The target is chorismate mutase from an unclassified Gemmatimonadota bacterium.

Target sequence: MIEHWREDIDHLDRVLVRLLNLRARLVLRIARSKRAAGLSVRAPAREREVLRDVVDANPGPLAESAVLAVFRLIIRESRRLEEDM

Starting antibody Fv, with VH and VL each numbered sequentially: VH: EVQLQESGPSLVKPSQTLSLTCSVTGDSITSYRWSWIRKFPGNKLEYMGYIFISGFTEYHPSLKSRISITRDTSKNQYYLQLNSVTTEDTATYYCARYPPGYWGQGTSVTVSS VL: DIVLTQSPATLSVTPGDSVSLSCRASQSVDFLLHWYQQKSHESPRLLIKYGDTPLSGIPSRFSGSGSGTDFTLSINSVETEDFGMYFCQQSYNYVQTFGGGTKLEIK

Modelled complex:
């Protein structure tokens, strides 16, 4: 019983890693397009919108604080990735 | 448009169980988190707990030993059960949808001999 | 529990005055702070969500500001229908809490 749940979590973790990298690739495409158009890559208003959207979408059981902590890290690492390009 | 309506007894005797129903229209009970909130005489609001989309519940620690929130997805209803009530449980009880913004009308419950 | 302390407890004003209501959290709640108005014999009405975002249909004289621990609800040019109770609520933690309220009353 517990071993089946652990195997399910292992599978989900692999999916999560792939989804994070898919998101990162889209972030880089957007950043490249903005630079080619002479636009600022940094988008504080958009970042606030993302955080509000993920809070609105949160079905639980994670608390809003947990979802925010994760997505603030995702946004921070996406910004670092943009800065390295 | 989502609407919430509380129903249940207005008078409950001490040591009994308070049972309330929230009937929801306009949204599926399985699409959001749904909560119970109460307002005491003197205008103090207390968040009692909620039921997640998954069916798991989270309760205020002071109520954890005697509260139960359940749902019936076929009736699109969710329920509050509060055991071993005292006069201190006299309040107006509200059901509400989370994220915030949609509340029922509230139902007044008096706990008295 | 995250404690929300609202001040002042009572605010007596004349219609046309502008006022600010304070809500201070015992720890950061990020932007997850909401403001409600409750008039006698009515359900609470959500005015501002996420610290600063008015709901549709809320008069423009209501505005919210702040993040973290200090939040303010401002009412520019109070109207007679604005008198009543105002509550803040945090939804940051699993245990959500309300402030004790501010009563806005006619002077």
């Amino acid at each position: 019983m517990i071993e089946h749940w652990r195997e399910d979590i292992d599978h989900l973790d692999r999916v999560l890693v792939r989804l994070l990298n898919l998101r990162a690739r889209l972030v880089l495409r957007i950043a490249r397009s903005k630079r080619a158009a002479g636009l600022s890559v940094r988008a504080p208003a958009r970042e606030r919108e993302v955080l509000r959207d993920v809070v609105d979408a949160n079905p639980g059981p994670l608390a809003e604080s947990a979802v925010l902590a994760v997505f603030r890290l995702i946004i921070r690492e996406s910004r670092r990735l943009e800065e390295d390009m | 448009e989502v609407q919430l309506q509380e129903s249940g007894p207005s008078l409950v005797k001490p040591s009994q169980t308070l049972s309330l129903t929230c009937s929801v229209t306009g949204d599926s009970i399985t699409s959001y988190r749904w909560s119970w909130i109460r307002k005491f005489p003197g205008n103090k609001l207390e968040y009692m707990g909620y039921i997640f989309i998954s069916g798991f519940t989270e309760y205020h620690p002071s109520l954890k030993s005697r509260i139960s929130i359940t749902r019936d997805t076929s009736k699109n209803q969710y329920y509050l059960q509060l055991n071993s009530v005292t006069t201190e449980d006299t309040a107006t009880y509200y059901c509400a949808r989370y994220p915030p913004g949609y509340w029922g009308q509230g139902t007044s419950v008096t706990v008295s001999s | 529990d995250i404690v929300l302390t609202q001040s002042p407890a009572t605010l007596s004003v004349t219609p046309g005055d502008s006022v600010s209501l304070s809500c201070r959290a015992s720890q950061s709640v990020d932007f997850l702070l909401h403001w409600y108005q409750q008039k006698s014999h009515e359900s609470p009405r959500l005015l501002i969500k996420y610290g600063d975002t008015p709901l549709s249909g809320i008069p423009s004289r209501f505005s919210g500001s702040g993040s973290g621990t200090d939040f303010t609800l401002s009412i520019n040019s109070v109207e007679t229908e604005d008198f009543g109770m105002y509550f803040c609520q945090q939804s940051y933690n699993y245990v959500q809490t309300f402030g004790g309220g501010t009563k806005l009353e006619i002077k």

All structures and outcomes here come from computation, and no affinity has been measured.

## Design 1

What does VH I53V with VL Y94G do? The pair is predicted to bind better than the start and is carried forward. In CDR-H2, the smaller valine still rests against target P59. In CDR-L3, glycine gives up the tyrosine's packing on target L62 and A63 and its hydrogen bonds to the backbone of P61 and A63. The contacts do not explain the gain.

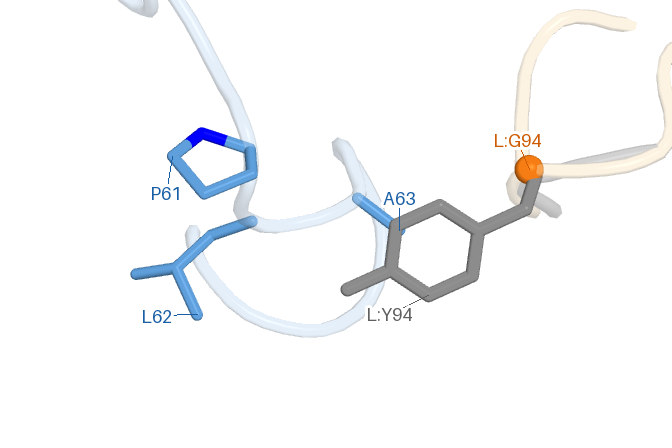
VL Y94G beside target P61, L62 and A63, with the old side chain gray, the new residue orange and the target blue. Only one of the repeated predictions is pictured each time, with dashes for its possible hydrogen bonds; the text follows the consensus of the predictions, so the two can differ.

## Design 2

Can leucines replace two aromatics, in VL F31L/Y92L? This design is predicted to bind far worse than the best design so far. VL F31, in CDR-L1, had covered target L51, R52, V55 and L68, while VL Y92 had packed and hydrogen-bonded at target S65. Leucine may be too small for these helical surfaces, but the modelled complex is too uncertain to show new contacts.

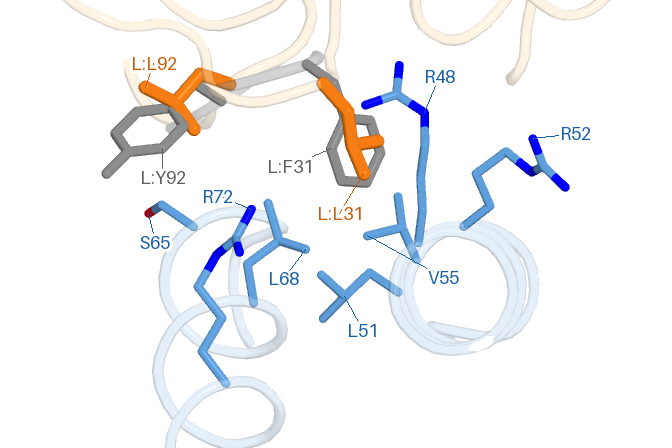
VL F31L/Y92L with target L51, R52, V55, S65 and L68.

## Design 3

How does VH F56E with VL L32V fare? It is predicted to be beneficial, and both substitutions stay. VH E56 grazes target P61, where phenylalanine had no lasting contact. VL V32 withdraws from target V55 and E64 and only brushes L68. VL Y92 loses a hydrogen bond to target S65 but now packs on L68, while VH R33 and P99 settle against target P59 and D56. The smaller valine may let its neighbors seat better.

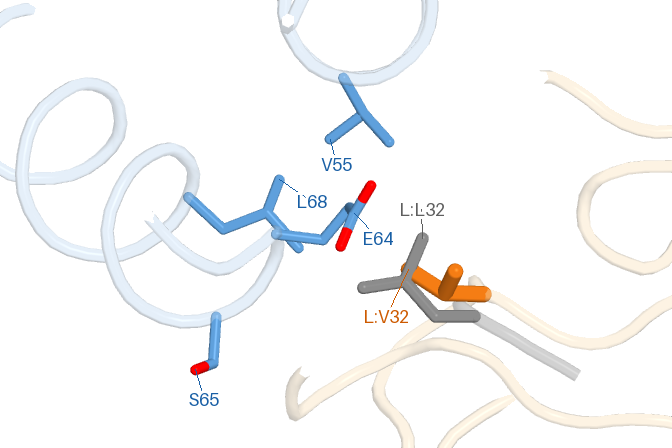
VL L32V with target V55, E64, S65 and L68.

## Design 4

What happens with VH F52N and VL F31Y? Binding is predicted to be worse. VH F52 had lain against target G60 and P61, whereas asparagine only skims that loop. VL Y31 leaves the patch around target V55 and just reaches R48 and R72. Its hydroxyl may suit that largely nonpolar spot poorly, though either substitution could be responsible.

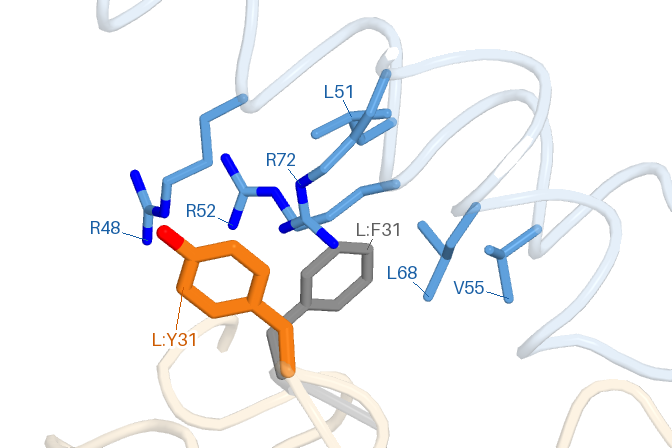
VL F31Y with target R48, L51, R52, V55, L68 and R72.

## Design 5

What does VL Y50N/Y92R bring? The pair is predicted to be deleterious. In CDR-L2, N50 keeps the hydrogen bond to target D56 but loses the ring's packing on R52, V55 and D56. VL R92 bonds backbone to backbone with target E64 and S65 but leaves L68. A new salt bridge from VL K49 to target D56 apparently cannot make up for the lost packing.

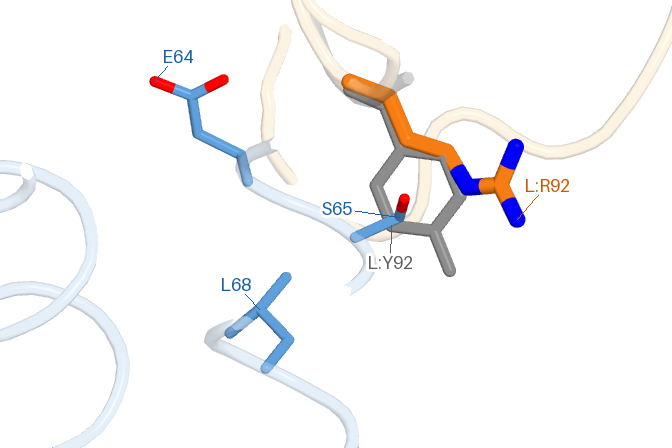
VL Y92R with target E64, S65 and L68.

## Design 6

How does the antibody respond to VL F31G/Y50L? It is predicted to bind far worse. With no side chain, G31 makes no lasting contact. VL L50 holds target R52 through packing and a backbone hydrogen bond but lets go of V55 and D56, although VL K49 pairs with D56. Both rings that covered target V55 are gone, a plausible cause.

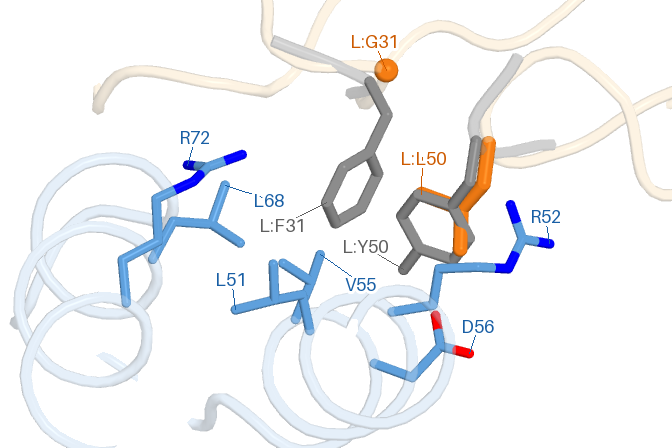
VL F31G/Y50L with target L51, R52, V55, D56, L68 and R72.

## Design 7

What comes of VH R33K/E58V with VL S91N/N93G? The set is predicted to be neutral and is not kept. In CDR-H1, lysine preserves arginine's salt bridge with target E64 and packing on P59, but not its hydrogen bond to the N58 backbone. VL N91 adds a hydrogen bond to target E64, perhaps an even trade. VH V58 and VL G93 make little or no contact, like the residues they replace.

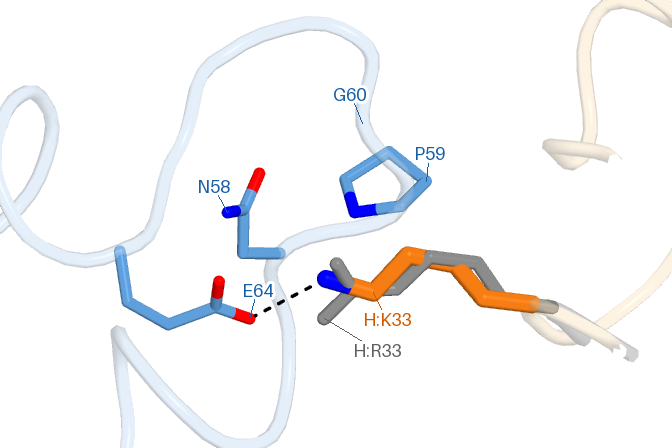
VH R33K with target N58, P59, G60 and E64.

## Design 8

What is the effect of VH F52I with VL Y92D? The prediction is for much worse binding. VH I52 keeps target P61 but loses G60, and VH V53 comes away from P59. VL D92 adds hydrogen bonds at target S65 but no longer covers L68. Polar bonds seem a poor exchange for that packing, and a negative charge near target E64 may also cost something.

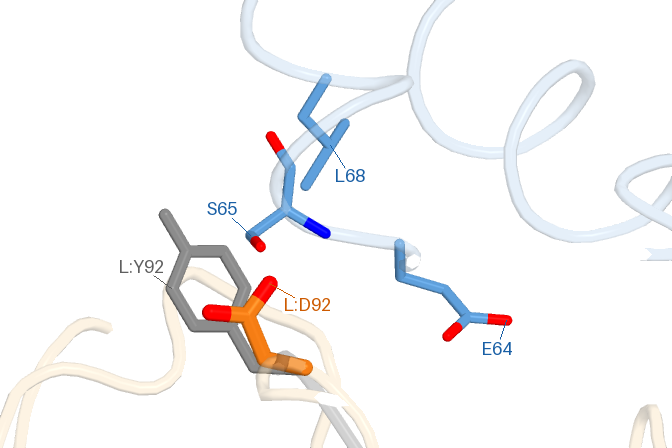
VL Y92D with target E64, S65 and L68.

## Design 9

Where does VH F52W with VL F31Q lead? It is predicted to be strongly deleterious. Tryptophan extends its packing to target P59, while VH R33 loses that contact. VL Q31 hydrogen-bonds to target R48 and still lies on R52, but abandons L51, V55 and L68. The salt bridge between VL D52 and target R52 also breaks. Uncovering the hydrophobic patch is a likely contributor.

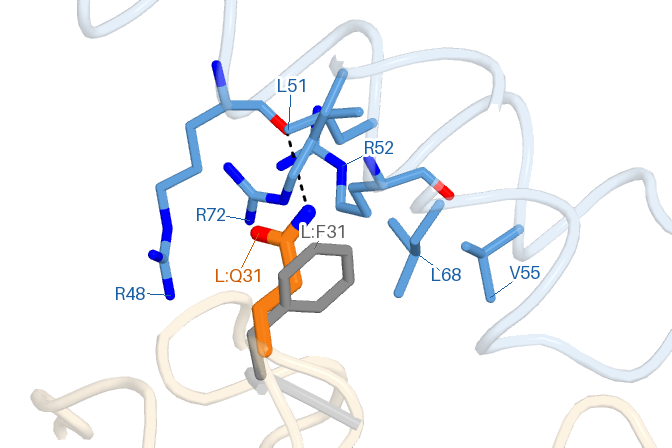
VL F31Q with target R48, L51, R52, V55, L68 and R72.

## Design 10

What about VH R33K/S54G with VL P54L/N93S? This combination is predicted to bind better and becomes the best design so far. VH K33 keeps arginine's contacts with target N58, P59 and E64. VH G54 and VL L54 have no steady contact, and VL S93 remains peripheral. Nearby, VH V53 gains a backbone-to-backbone hydrogen bond with target P59, and VH E56 packs on P61. A flexible glycine may help CDR-H2 fit this loop, but no substitution is tested alone.

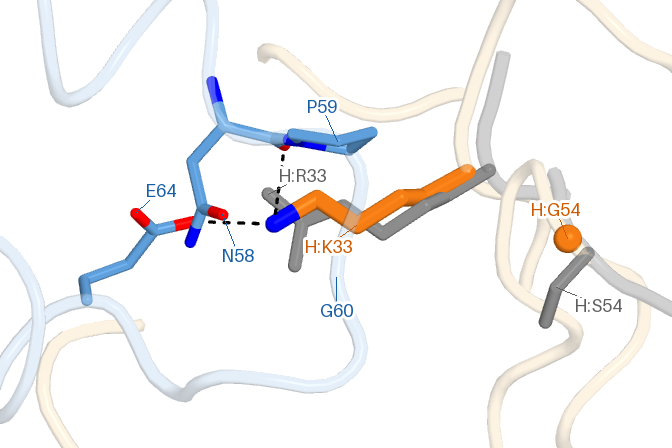
VH R33K/S54G with target N58, P59, G60 and E64.

## Design 11

How does VL S91Y/Y92K compare? Predicted binding is far worse. Despite its bulk, Y91 only grazes target E64, as serine did. VL K92 keeps the packing and backbone bond at target S65 but loses L68. Backbone bonding needs no particular side chain, so the tyrosine at VL 92 probably matters for the surface it covers.

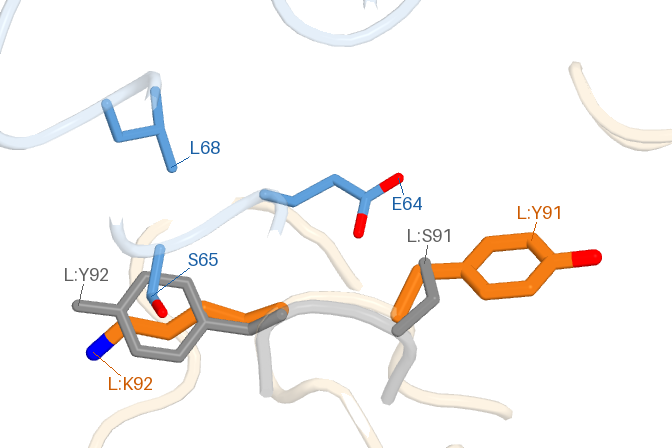
VL S91Y/Y92K with target E64, S65 and L68.

## Design 12

Does VH I29V with VL Q96H change anything? The pair is predicted to be neutral and is not adopted. Neither position, in CDR-H1 and CDR-L3 respectively, has steady contact with the target before or after, which fits the outcome.

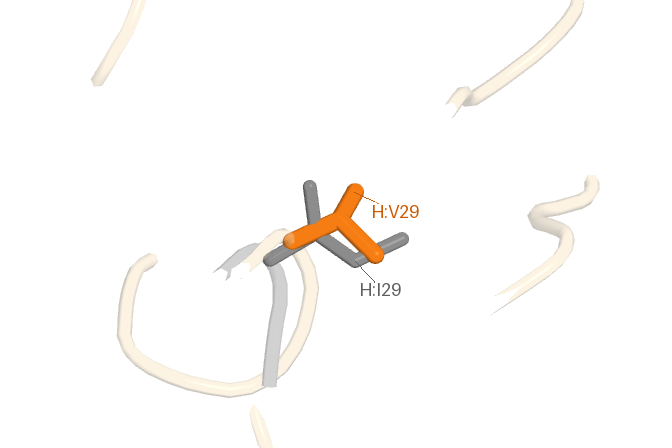
VH I29V, with no target residue close enough to draw.

## Design 13

What follows from VH F52D with VL Y50W? Predicted binding is about the same, so the best design so far stands. Tryptophan preserves packing on target R52, V55 and D56, trading the hydrogen bond to D56 for a backbone one with R52. VH D52 keeps target G60 but loses P61, as does VH E56. The VH K33 salt bridge to target E64 and the VL T53 hydrogen bond to target R52 disappear, while VL K49 pairs with target D56. Gains and losses may cancel.

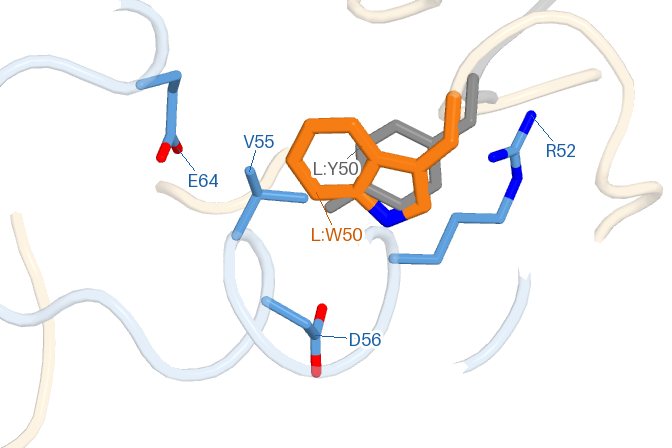
VL Y50W with target R52, V55, D56 and E64.

## Design 14

How does VH K33Q/F52W perform? It is predicted to bind worse. Uncharged glutamine keeps the hydrogen bond to the target N58 backbone but loses the E64 salt bridge and P59 packing. VH W52 spans target P59, G60 and P61. The missing charge may matter, though design 13 loses that bridge with no net predicted cost, and tryptophan could share the blame.

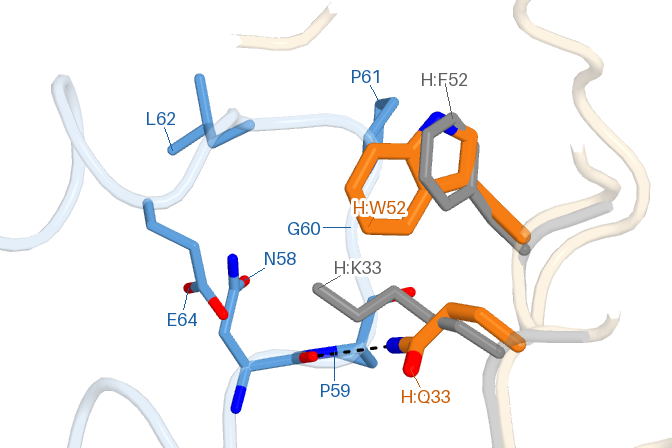
VH K33Q/F52W with target N58, P59, G60, P61 and E64.

## Design 15

What do two aromatics offer in VH K33F/F52Y? The result is predicted to be strongly deleterious. Y52 packs on target G60 and P61 just as phenylalanine did. VH F33 lies against target N58, P59 and G60 but can form neither of lysine's polar bonds. That points to VH 33, where a ring probably leaves target E64 short of a partner.

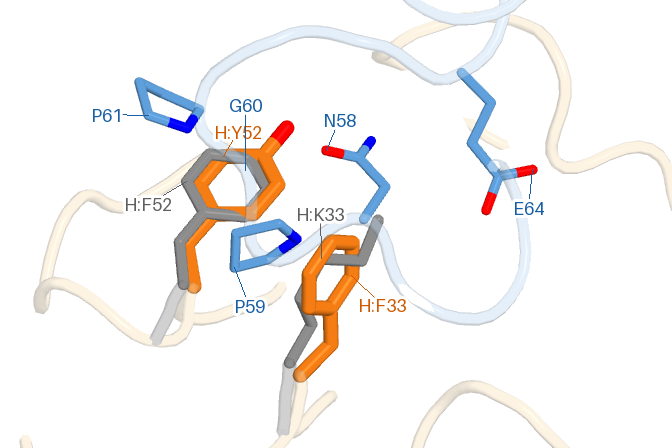
VH K33F/F52Y with target N58, P59, G60, P61 and E64.

## Design 16

What results from VH P99G with VL F31L/S91Y/S93R? This design is predicted to bind much worse. In CDR-H3, glycine loses proline's packing on target D56. VL L31 retains only target R52, leaving L51, V55 and L68. VL Y91 now packs on target E64, VL R93 stays peripheral, and VH E56 leaves target P61. The lost helix packing probably outweighs the gains at E64.

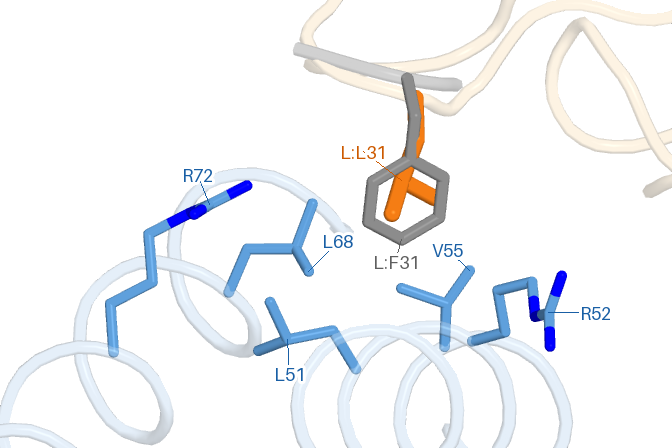
VL F31L with target L51, R52, V55, L68 and R72.

## What the predictions favor

Design 10 is the best overall, with a confidently modelled interface, and is predicted to bind far better than the start. It carries VH R33K/I53V/S54G/F56E and VL L32V/P54L/N93S/Y94G.

Final sequence: VH: EVQLQESGPSLVKPSQTLSLTCSVTGDSITSYKWSWIRKFPGNKLEYMGYIFVGGETEYHPSLKSRISITRDTSKNQYYLQLNSVTTEDTATYYCARYPPGYWGQGTSVTVSS VL: DIVLTQSPATLSVTPGDSVSLSCRASQSVDFVLHWYQQKSHESPRLLIKYGDTLLSGIPSRFSGSGSGTDFTLSINSVETEDFGMYFCQQSYSGVQTFGGGTKLEIK

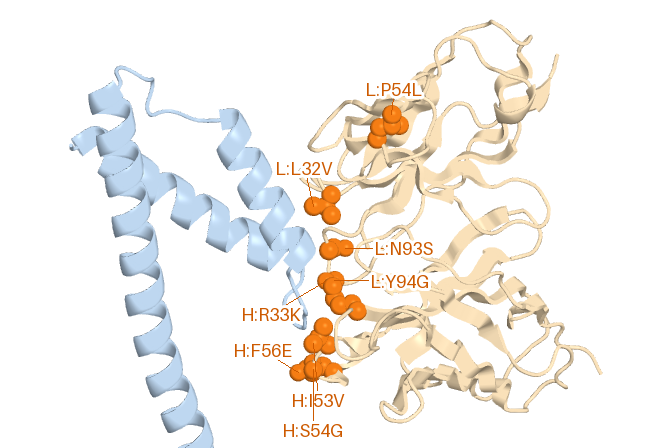
The whole final complex, with the target pale blue, the antibody pale orange and side chains that differ from the start as orange spheres.

On the target's helices, the predictions favor aromatic cover: phenylalanine at VL 31 over L51, R52, V55 and L68, tyrosine or perhaps tryptophan at VL 50 over R52, V55 and D56, and tyrosine at VL 92 over S65 and L68. Around these, VL D30 and D52 pair with target R72 and R52, and VH Y98 and P99 pack on target E64 and D56, though of these four only P99 is varied.

At the target's N58 to P61 loop, they favor lysine or arginine at VH 33, which also reaches E64, and a close-fitting CDR-H2 with F52, V53, G54 and E56. No replacement of VH F52 appears in an improved design, although aspartate occurs in a neutral one. Small residues are accommodated at VL 32 and 94.

The predictions argue against replacing VL F31 or Y92, shrinking VL Y50, removing the charge at VH 33, and trading nonpolar packing for extra hydrogen bonds. Because substitutions always come in groups, these preferences are inferred from recurring patterns.